# Shaping an antibody Fv against the SWIRM domain of yeast ADA2

Target, the SWIRM domain of the Saccharomyces cerevisiae SAGA subunit ADA2: GGRKKNMTISDIQHAPDYALLSNDEQQLCIQLKILPKPYLVLKEVMFRELLKTGGNLSKSACRELLNIDPIKANRIYDFFQSQNWM

Starting Fv: VH: EVQLVQSGAEVKKPGSSVKVSCKASGGSFRSYAISWVRQAPGQGLEWMGGIFPVDGVTNYAQKFQGRVTITADESTSTAYMELSSLRSEDTAVYYCARLKLSTLSYASWGQGTLVTVSS VL: NFMLTQPHSVSESPGKTVTISCTRSSGNIGKNGGYWYQQRPGSAPTTVIYRGNNRPSGVPDRFSGSIDSSSNSASLTISGLKTEDEADYYCQSLDFKQKTSVFGGGTKLTVL

This is the structural model for those sequences.
């Protein structure tokens, strides 16, 4: 199929729930071209897994868990580490 | 807007059991963990345990291990806490609270259920 | 298991700033951040700070939190104190390893 139109910064900034994100999360969503609501779902999945595993989540397990583009999953994993959330 | 409604106050004798219900409304029941937190008169908050309704996985504070059972019925969006072998020191207000997974905070609390244990 | 230690009470005048401390006895408080709850008499607690320094919608920006890794503590700071801030404040920390949650003993804030 043809290429989809790239999501603009404005599309993300005006999407529902943008204001619920921290400044760093807003930048992450812009960089990864993920809308705020889908991002919040991924965030919930990450935290649920961290609570269930006792904080033991590898990057490879994160890629399987999130089931999104592996590059974006890696970036979310690194972001969680940078925020001291894991 | 009230998200969690608990069952009414109970008066119990030592050695008996109590089961408190917590009905959730609004939001996705699967997006939360439900915890039970009690508060004895004039005392602080004490976490008892919690459950992930999506798969029924429970965790209990060591102090209550063996006496507390937490369950959830996803079809009615209701969590339950049963405390057995009641003693006078179990007299407390028992709260259910929703741990919102996106913030890892107790975003919603029930109104509390007073359980009085007296002979 | 760990304990969270808070002062039993603090007081300060309206318009001033107060800081309530919460020290974790073992493990690293900074990894999971600190959580703060306000409770007025006869009411259920409400969240004022989560994961160190995040405010839920509706909580004024005069409430702030911080983490001090060297002392293994969290702090709640309330600036511009109002009489409505008079309440009990509880810190809380998650223990992912033990899969438990722990509350501090609570601090009574008096605004005089």
């Amino acid at each position: 199929g043809g290429r989809k139109k790239n999501m603009t910064i404005s599309d993300i900034q005006h999407a529902p729930d943008y204001a619920l994100l921290s400044n760093d999360e807003q930048q992450l969503c812009i960089q990864l071209k993920i809308l705020p609501k889908p991002y919040l779902v991924l965030k919930e999945v990450m935290f649920r897994e961290l609570l269930k595993t006792g904080g033991n989540l590898s990057k490879s397990a994160c890629r399987e868990l999130l089931n999104i583009d592996p590059i974006k999953a890696n970036r979310i994993y690194d972001f969680f580490q940078s925020q001291n959330w894991m | 807007e009230v998200q969690l409604v608990q069952s009414g106050a109970e008066v119990k004798k030592p050695g008996s059991s109590v089961k408190v219900s917590c009905k959730a409304s609004g939001g996705s029941f699967r997006s939360y963990a439900i915890s039970w937190v009690r508060q004895a008169p004039g005392q602080g908050l004490e976490w008892m345990g919690g459950i992930f309704p999506v798969d029924g996985v429970t965790n209990y504070a060591q102090k209550f291990q063996g006496r507390v059972t937490i369950t959830a019925d996803e079809s009615t969006s209701t969590a339950y806490m049963e405390l057995s072998s009641l003693r006078s020191e179990d007299t407390a207000v028992y709260y259910c609270a929703r741990l919102k997974l996106s913030t890892l905070s107790y975003a919603s609390w029930g109104q509390g259920t007073l359980v009085t244990v007296s002979s | 298991n760990f304990m969270l230690t808070q002062p039993h009470s603090v007081s300060e005048s309206p318009g001033k700033t107060v800081t309530i401390s919460c020290t974790r006895s073992s493990g690293n408080i900074g990894k999971n951040g600190g959580y703060w709850y306000q409770q007025r008499p006869g009411s259920a607690p409400t969240t004022v700070i989560y994961r160190g320094n995040n405010r839920p919608s509706g909580v004024p920006d005069r409430f702030s939190g911080s983490i001090d890794s060297s002392s293994n503590s969290a702090s709640l700071t309330i600036s511009g104190l109002k009489t409505e801030d008079e309440a009990d404040y509880y810190c809380q920390s998650l223990d992912f390893k033990q899969k438990t949650s722990v509350f501090g003993g609570g601090t009574k804030l008096t605004v005089l």

The site comprises a helical stretch from Leu40 to Thr53, the following loop at Gly54 and Gly55, and the tail from Asn84 to Met86. Binder residues are labelled VH or VL, and unlabelled residues are the target's. Numbering is sequential along each chain. Every structure and binding effect here is computed, and nothing has been measured.

At the start, VH Phe52 in CDR-H2 rests against Arg48, Leu51 and Lys52, while VH Asp55 forms a salt bridge with Lys52. In CDR-H3, VH Leu101 meets Glu44 and Arg48, VH Ser102 makes a backbone hydrogen bond to Lys43, and VH Leu104 covers Phe47. In CDR-L3, VL Phe96 sits on Leu50, Leu51 and Gly54, and VL Lys99 hydrogen-bonds to the Lys52 backbone. VL Arg51 in CDR-L2 lies against Trp85.

Each round is made from, and compared with, the working design, meaning the best so far.

## The light chain at the helix end and tail

Round 1 tries VL K31R + G52A + F96L, and predicted affinity falls. The model cannot place the complex reliably. Of the replaced residues, only VL Phe96 has substantial contacts, since VL Lys31 merely grazes Asn84 and VL Gly52 has no steady partner. Losing the ring is the likeliest cause, though it is not isolated here.

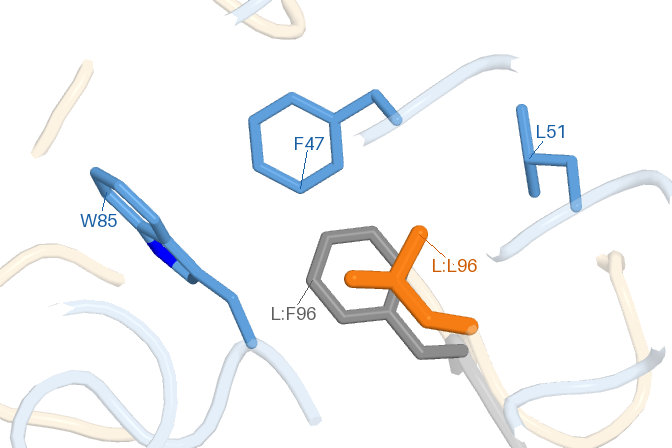
VL F96L near Phe47, Leu51 and Trp85, with the old binder laid onto the new pose, the old side chain gray, the new one orange and target residues blue. Throughout, dashed lines are the polar contacts of just the one model drawn; the description keeps to bonds found in a majority of the models.

In round 2, VL K31Y + F96L + S101T, computed binding goes down, again without a dependable pose. VL Ser101 has no regular target contact to lose. Suspicion stays on the shared F96L: leucine is hydrophobic, but offers less flat surface to the helix end.

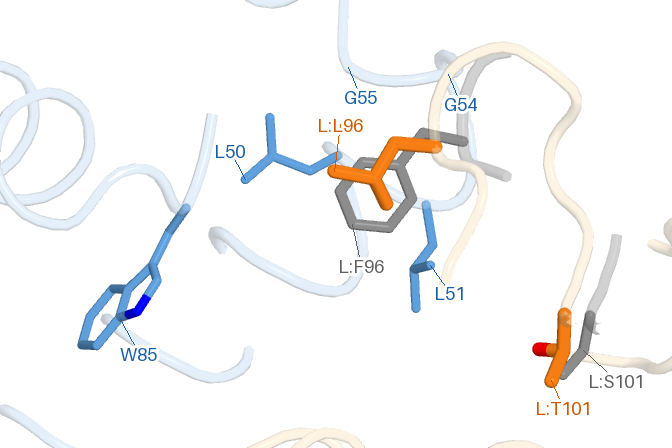
VL F96L + S101T with Leu50, Leu51, Gly54, Gly55 and Trp85.

Round 3, VL K31S, leaves predicted affinity about the same. The serine settles against Asn84 and hydrogen-bonds to its backbone, while VH Phe52 loses touch with Lys52. The two may cancel, or an exposed hydrogen bond may gain little over bonding to water.

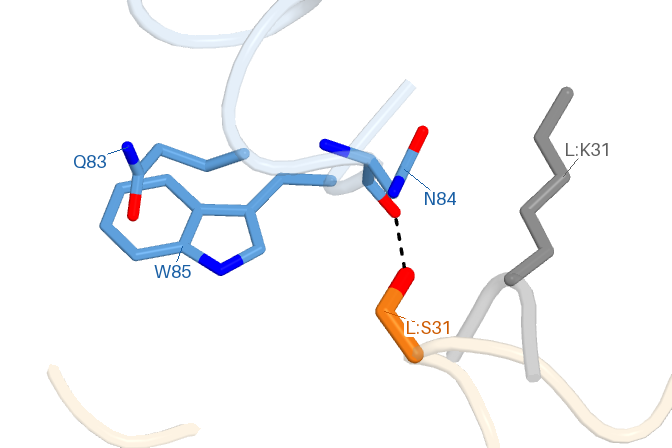
VL K31S beside Gln83, Asn84 and Trp85, with the old binder overlaid on the new pose.

With VL R51V in round 4, computed binding holds roughly level. Valine still meets Trp85, so that contact does not seem to need a positive charge. Elsewhere, VL Lys97 reaches Gly54, VH Phe52 leaves the helix, and VH Arg30 approaches the like-charged Arg48. These contacts do not readily explain the even result.

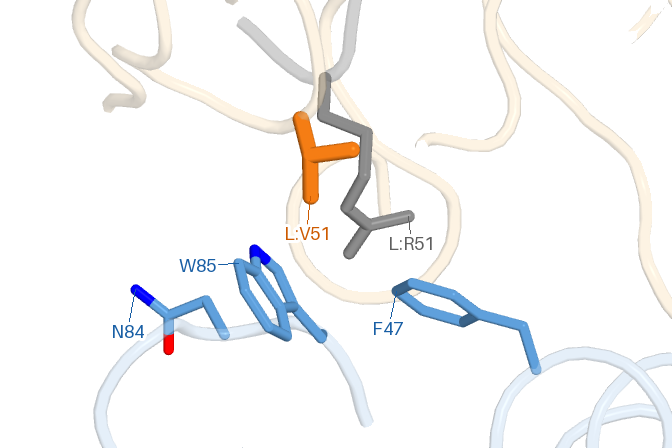
VL R51V with Phe47, Asn84 and Trp85.

## Both chains along the helix

Round 5 combines VH F52I + VL G30R + VL F96Y, and predicted affinity hardly moves. VH Ile52 keeps Arg48 but gives up Leu51 and Lys52. VL Arg30 lies against Asn84, which the glycine only brushes, and VL Tyr96 extends the ring's reach to Gly55. A heavy-chain loss may be masking a light-chain gain.

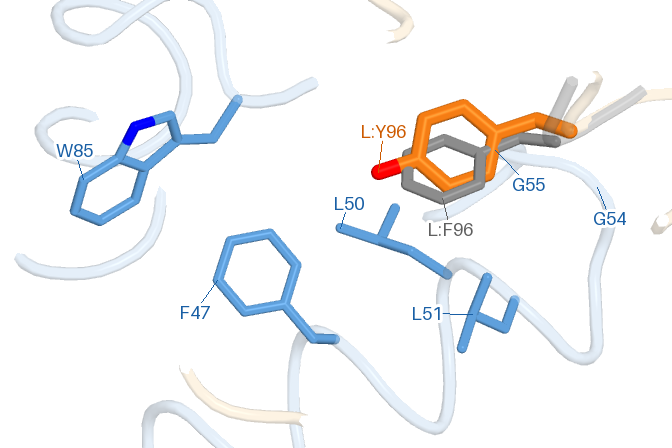
VL F96Y among Phe47, Leu50, Leu51, Gly54, Gly55 and Trp85.

Round 6 makes VL F96Q alone, and computed binding goes down. No trustworthy pose emerges. A flexible, polar amide is presumably a poor substitute for a ring over Leu50 and Leu51.

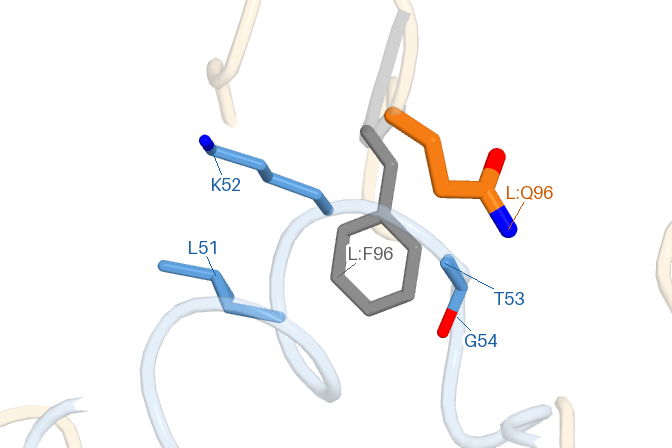
VL F96Q near Leu51, Lys52, Thr53 and Gly54, with the old binder superimposed on the new pose.

After VH S102E in round 7, predicted affinity is essentially unchanged. Glutamate keeps the backbone bond to Lys43 and reaches Leu40, but brings its charge close to Glu44. The pose shifts: VL Tyr50 bonds to Lys43, VL Arg51 bonds to the Trp85 backbone, and VH Val54 meets Leu51. In what looks like an even trade, VH Phe52 loses Arg48 and Lys52, and the VH Asp55 salt bridge breaks.

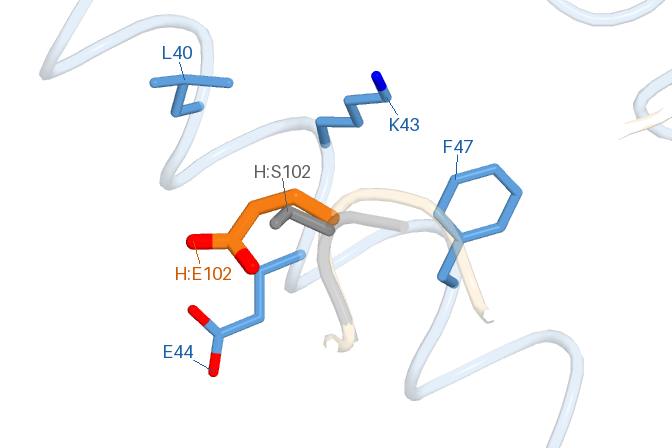
VH S102E with Leu40, Lys43, Glu44 and Phe47.

Round 8 applies VL F96Y alone to the still unaltered starting Fv, and predicted affinity rises slightly. The ring keeps Leu51 and Gly54 and trades Leu50 for Gly55. Glycines leave their backbone accessible, which may suit a longer ring with a polar tip. This becomes the working design.

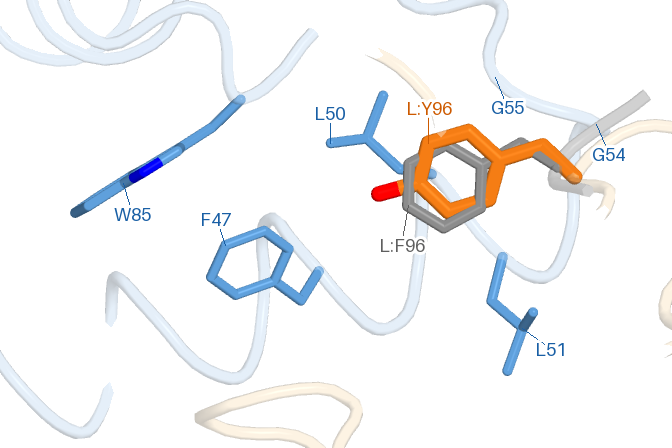
VL F96Y with Phe47, Leu50, Leu51, Gly54, Gly55 and Trp85.

Round 9 introduces VH V54W + D55Y + S102Y. Computed binding goes down sharply, and the Fv's placement becomes uncertain. In the working design, VH Val54 and VH Asp55 only skim Lys52, and VH Ser102 touches Glu44. Three bulky rings may crowd the helix, and a negative charge near Lys52 disappears, but the effects cannot be separated.

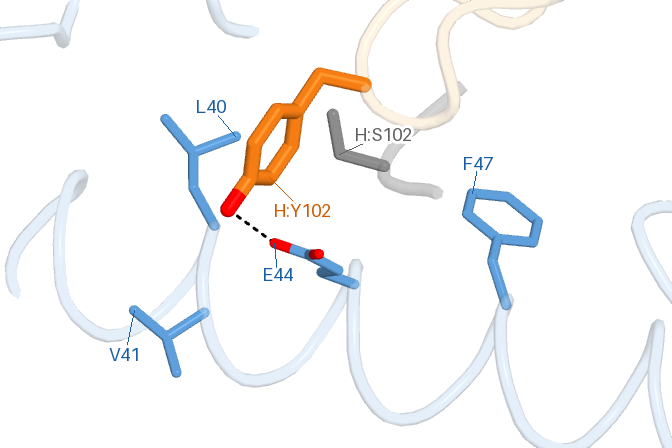
VH S102Y with Leu40, Val41, Glu44 and Phe47.

With VH L101I + VL N54Y + VL Y96K in round 10, predicted affinity falls steeply. There is no reliable pose to inspect. Lysine replaces the ring over Leu51 with a charged chain, and isoleucine reshapes the side chain lying on Glu44 and Arg48. Either could hurt, while VL Asn54 has only a glancing contact with Trp85 to lose.

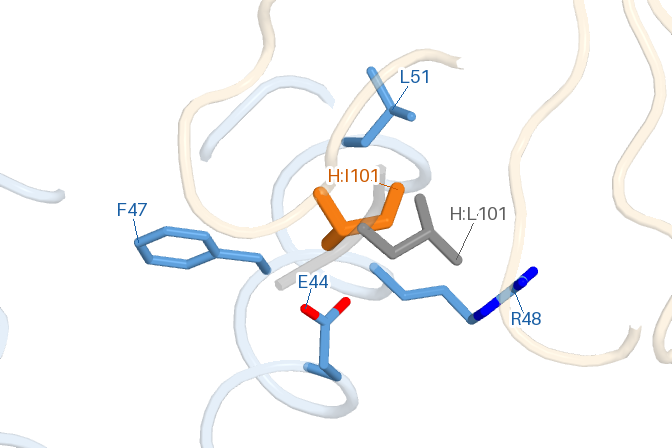
VH L101I with Glu44, Phe47, Arg48 and Leu51.

Round 11, VH V54W + VH L101V + VL N54I, sends computed binding far down. The pose is unresolved even with VL Tyr96 intact. Branching close to the backbone may make both valine and isoleucine poor fits at VH 101. Neither is tested alone, however, and VH V54W also features in round 9.

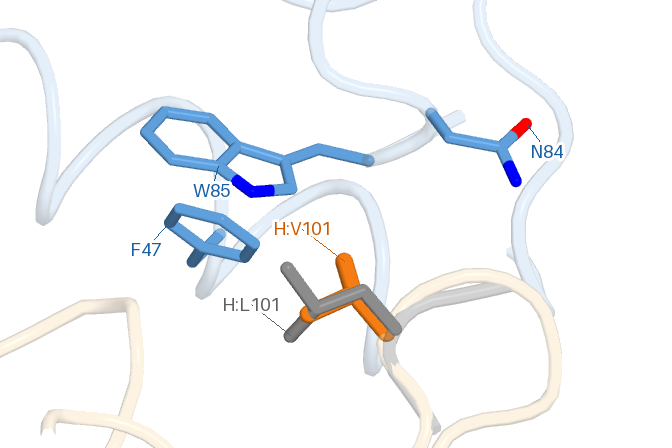
VH L101V near Phe47, Asn84 and Trp85, with the old binder overlaid on the new pose.

## The rim and the aromatic contacts

Round 12 brings VH V57T + VH S105Q + VL G30R, and predicted affinity rises. VH Thr57 reaches Lys52, where valine has no steady contact, and VL Arg30 again rests on Asn84. VL Leu94 also picks up Leu51, and VL Lys99 meets Gly54. VH 105 has no consistent partner before or after, so the other two edits are the likelier contributors. All three join the working design.

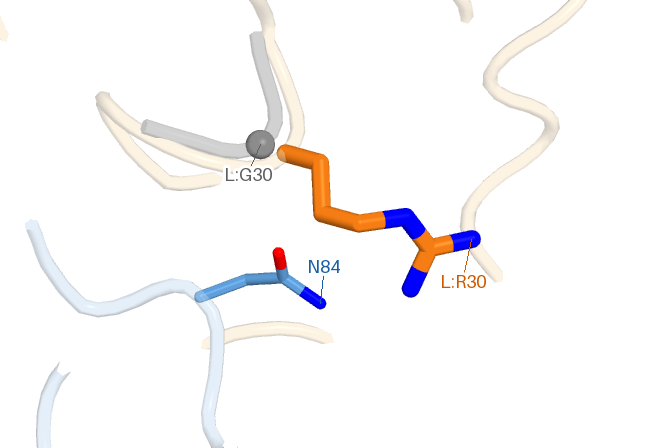
VL G30R beside Asn84.

In round 13, VH F52Y, computed binding goes down. The ring keeps Leu51 but loses Arg48 and Lys52. The VH Asp55 salt bridge, present in this working design, breaks, and VH Leu101 leaves Glu44. New hydrogen bonds from CDR-H1 to Glu44 and Arg48 apparently do not compensate. The added hydroxyl that helps slightly at VL 96 seems to unseat this ring.

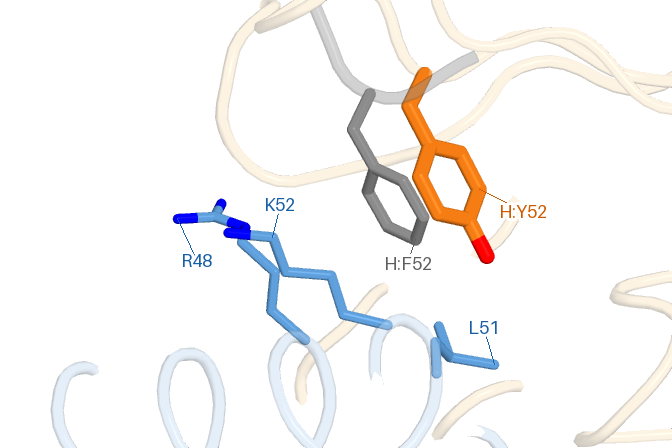
VH F52Y with Arg48, Leu51 and Lys52.

Round 14 tests VL Y96L, and predicted affinity falls. By now the tyrosine covers Leu50 as well and hydrogen-bonds to the Trp85 backbone, linking helix and tail. Leucine loses both contacts, keeping Leu51, Gly54 and Gly55. The pose shifts, with VL Arg30 bonding to Gln81 while VH Phe52 leaves Arg48 and Lys52 and the salt bridge opens. This single edit supports the suspicion from rounds 1 and 2 that the position needs a ring.

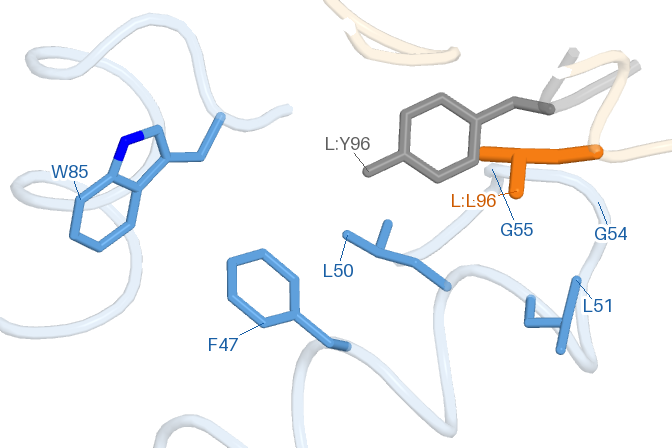
VL Y96L among Phe47, Leu50, Leu51, Gly54, Gly55 and Trp85.

With VH F52E in round 15, computed binding goes down a long way, and no convincing pose remains. Glutamate might look like a match for Arg48 and Lys52. Their long hydrocarbon stems, together with Leu51, probably present a greasy surface that suits phenylalanine much better.

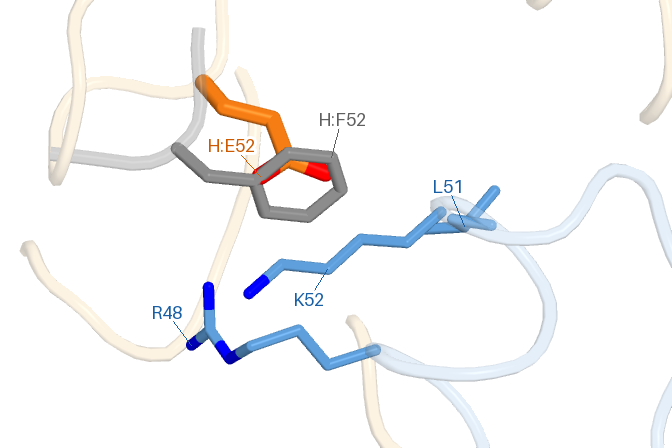
VH F52E with Arg48, Leu51 and Lys52.

## The flanks at Trp85 and Lys52

Round 16 is VL R51L, and predicted affinity probably falls. Locally the leucine looks good, keeping Trp85 and adding both a backbone hydrogen bond to it and contact with Phe47. Across the interface, though, VH Phe52 slips off Arg48 and Lys52, and VH Asp55 loses its salt bridge. Valine in round 4 also displaces that ring without a clear penalty, so the salt bridge or the changed background may account for the difference.

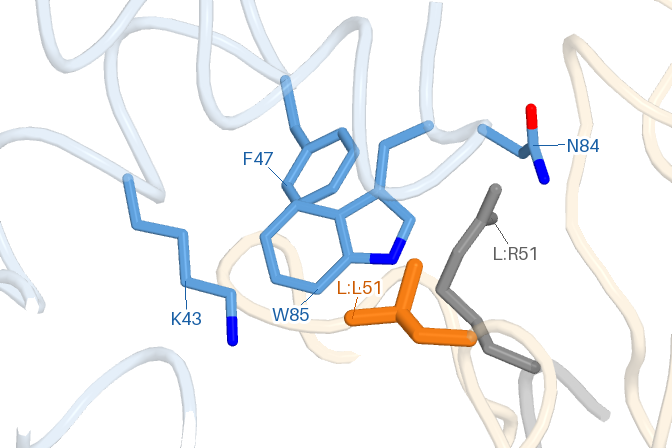
VL R51L with Lys43, Phe47, Asn84 and Trp85.

Round 17 makes VH T57Y, and computed binding goes up greatly. Tyrosine keeps threonine's contact with Lys52 and adds a hydrogen bond to its backbone. Carbonyls at the end of a helix often lack partners within it, and tyrosine plausibly has the length to reach one while lying along the lysine. The edit is carried forward.

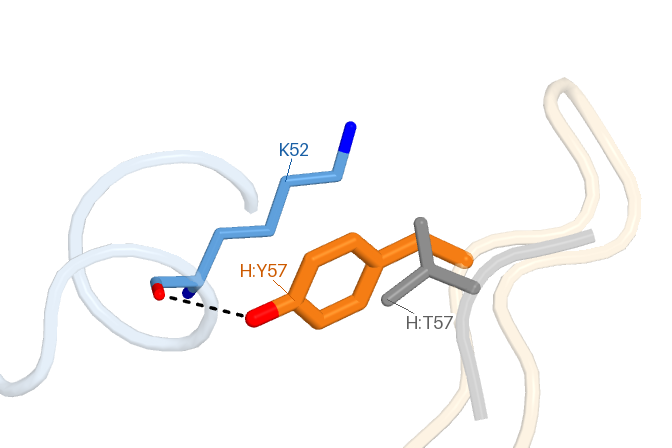
VH T57Y beside Lys52.

In round 18, VH Y57E, predicted affinity falls heavily, and the model finds no secure placement. Glutamate has neither the ring nor the hydroxyl donor. As at VH 52, an opposite charge near Lys52 appears unable to replace a good fit.

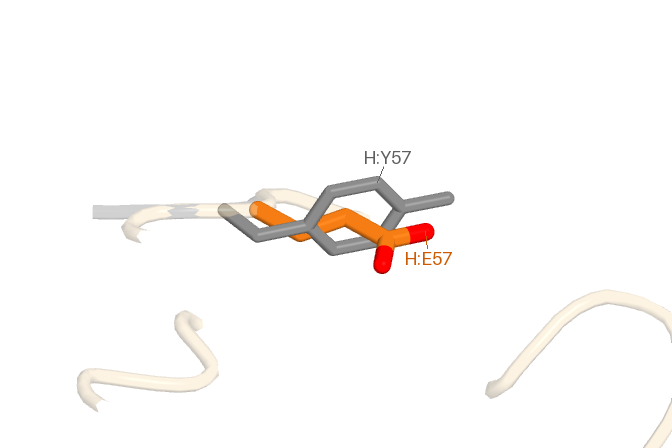
VH Y57E with the old binder laid onto the new pose and no target residue near enough to draw.

## What the site asks of a binder

The best design overall comes from round 17: VH: EVQLVQSGAEVKKPGSSVKVSCKASGGSFRSYAISWVRQAPGQGLEWMGGIFPVDGYTNYAQKFQGRVTITADESTSTAYMELSSLRSEDTAVYYCARLKLSTLQYASWGQGTLVTVSS VL: NFMLTQPHSVSESPGKTVTISCTRSSGNIRKNGGYWYQQRPGSAPTTVIYRGNNRPSGVPDRFSGSIDSSSNSASLTISGLKTEDEADYYCQSLDYKQKTSVFGGGTKLTVL

It carries VH V57Y + VH S105Q + VL G30R + VL F96Y. Its interface is confidently modelled, and its predicted affinity is far above that of the starting Fv.

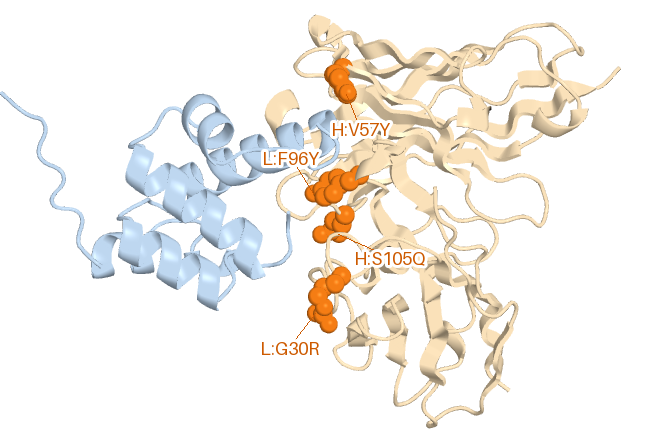
The whole final complex, with the target pale blue, the binder pale orange and side chains that differ from the start as orange spheres.

The predictions favor aromatic rings gathered around the helix end. VH 57 does best with tyrosine, which lies on Lys52 and bonds to its backbone. VH 52 favors phenylalanine across Arg48, Leu51 and Lys52. VL 96 wants a ring over Leu50, Leu51 and the glycine loop, with tyrosine slightly ahead of phenylalanine.

Around these, the favored design keeps VH Asp55 and VL Lys99 on Lys52, leucines at VH 101 and VH 104 on the helix, and VL Arg30 on Asn84, although none is tested alone. VL 31, VL 51 and VH 102 each tolerate a substitution without predicted gain.

The predictions argue against leucine or glutamine at VL 96, tyrosine at VH 52, and glutamate in place of either CDR-H2 ring. More tentatively, they discourage several bulky additions along the helix, β-branched residues at VH 101, and contacts gained near the tail at the expense of the hold on Lys52.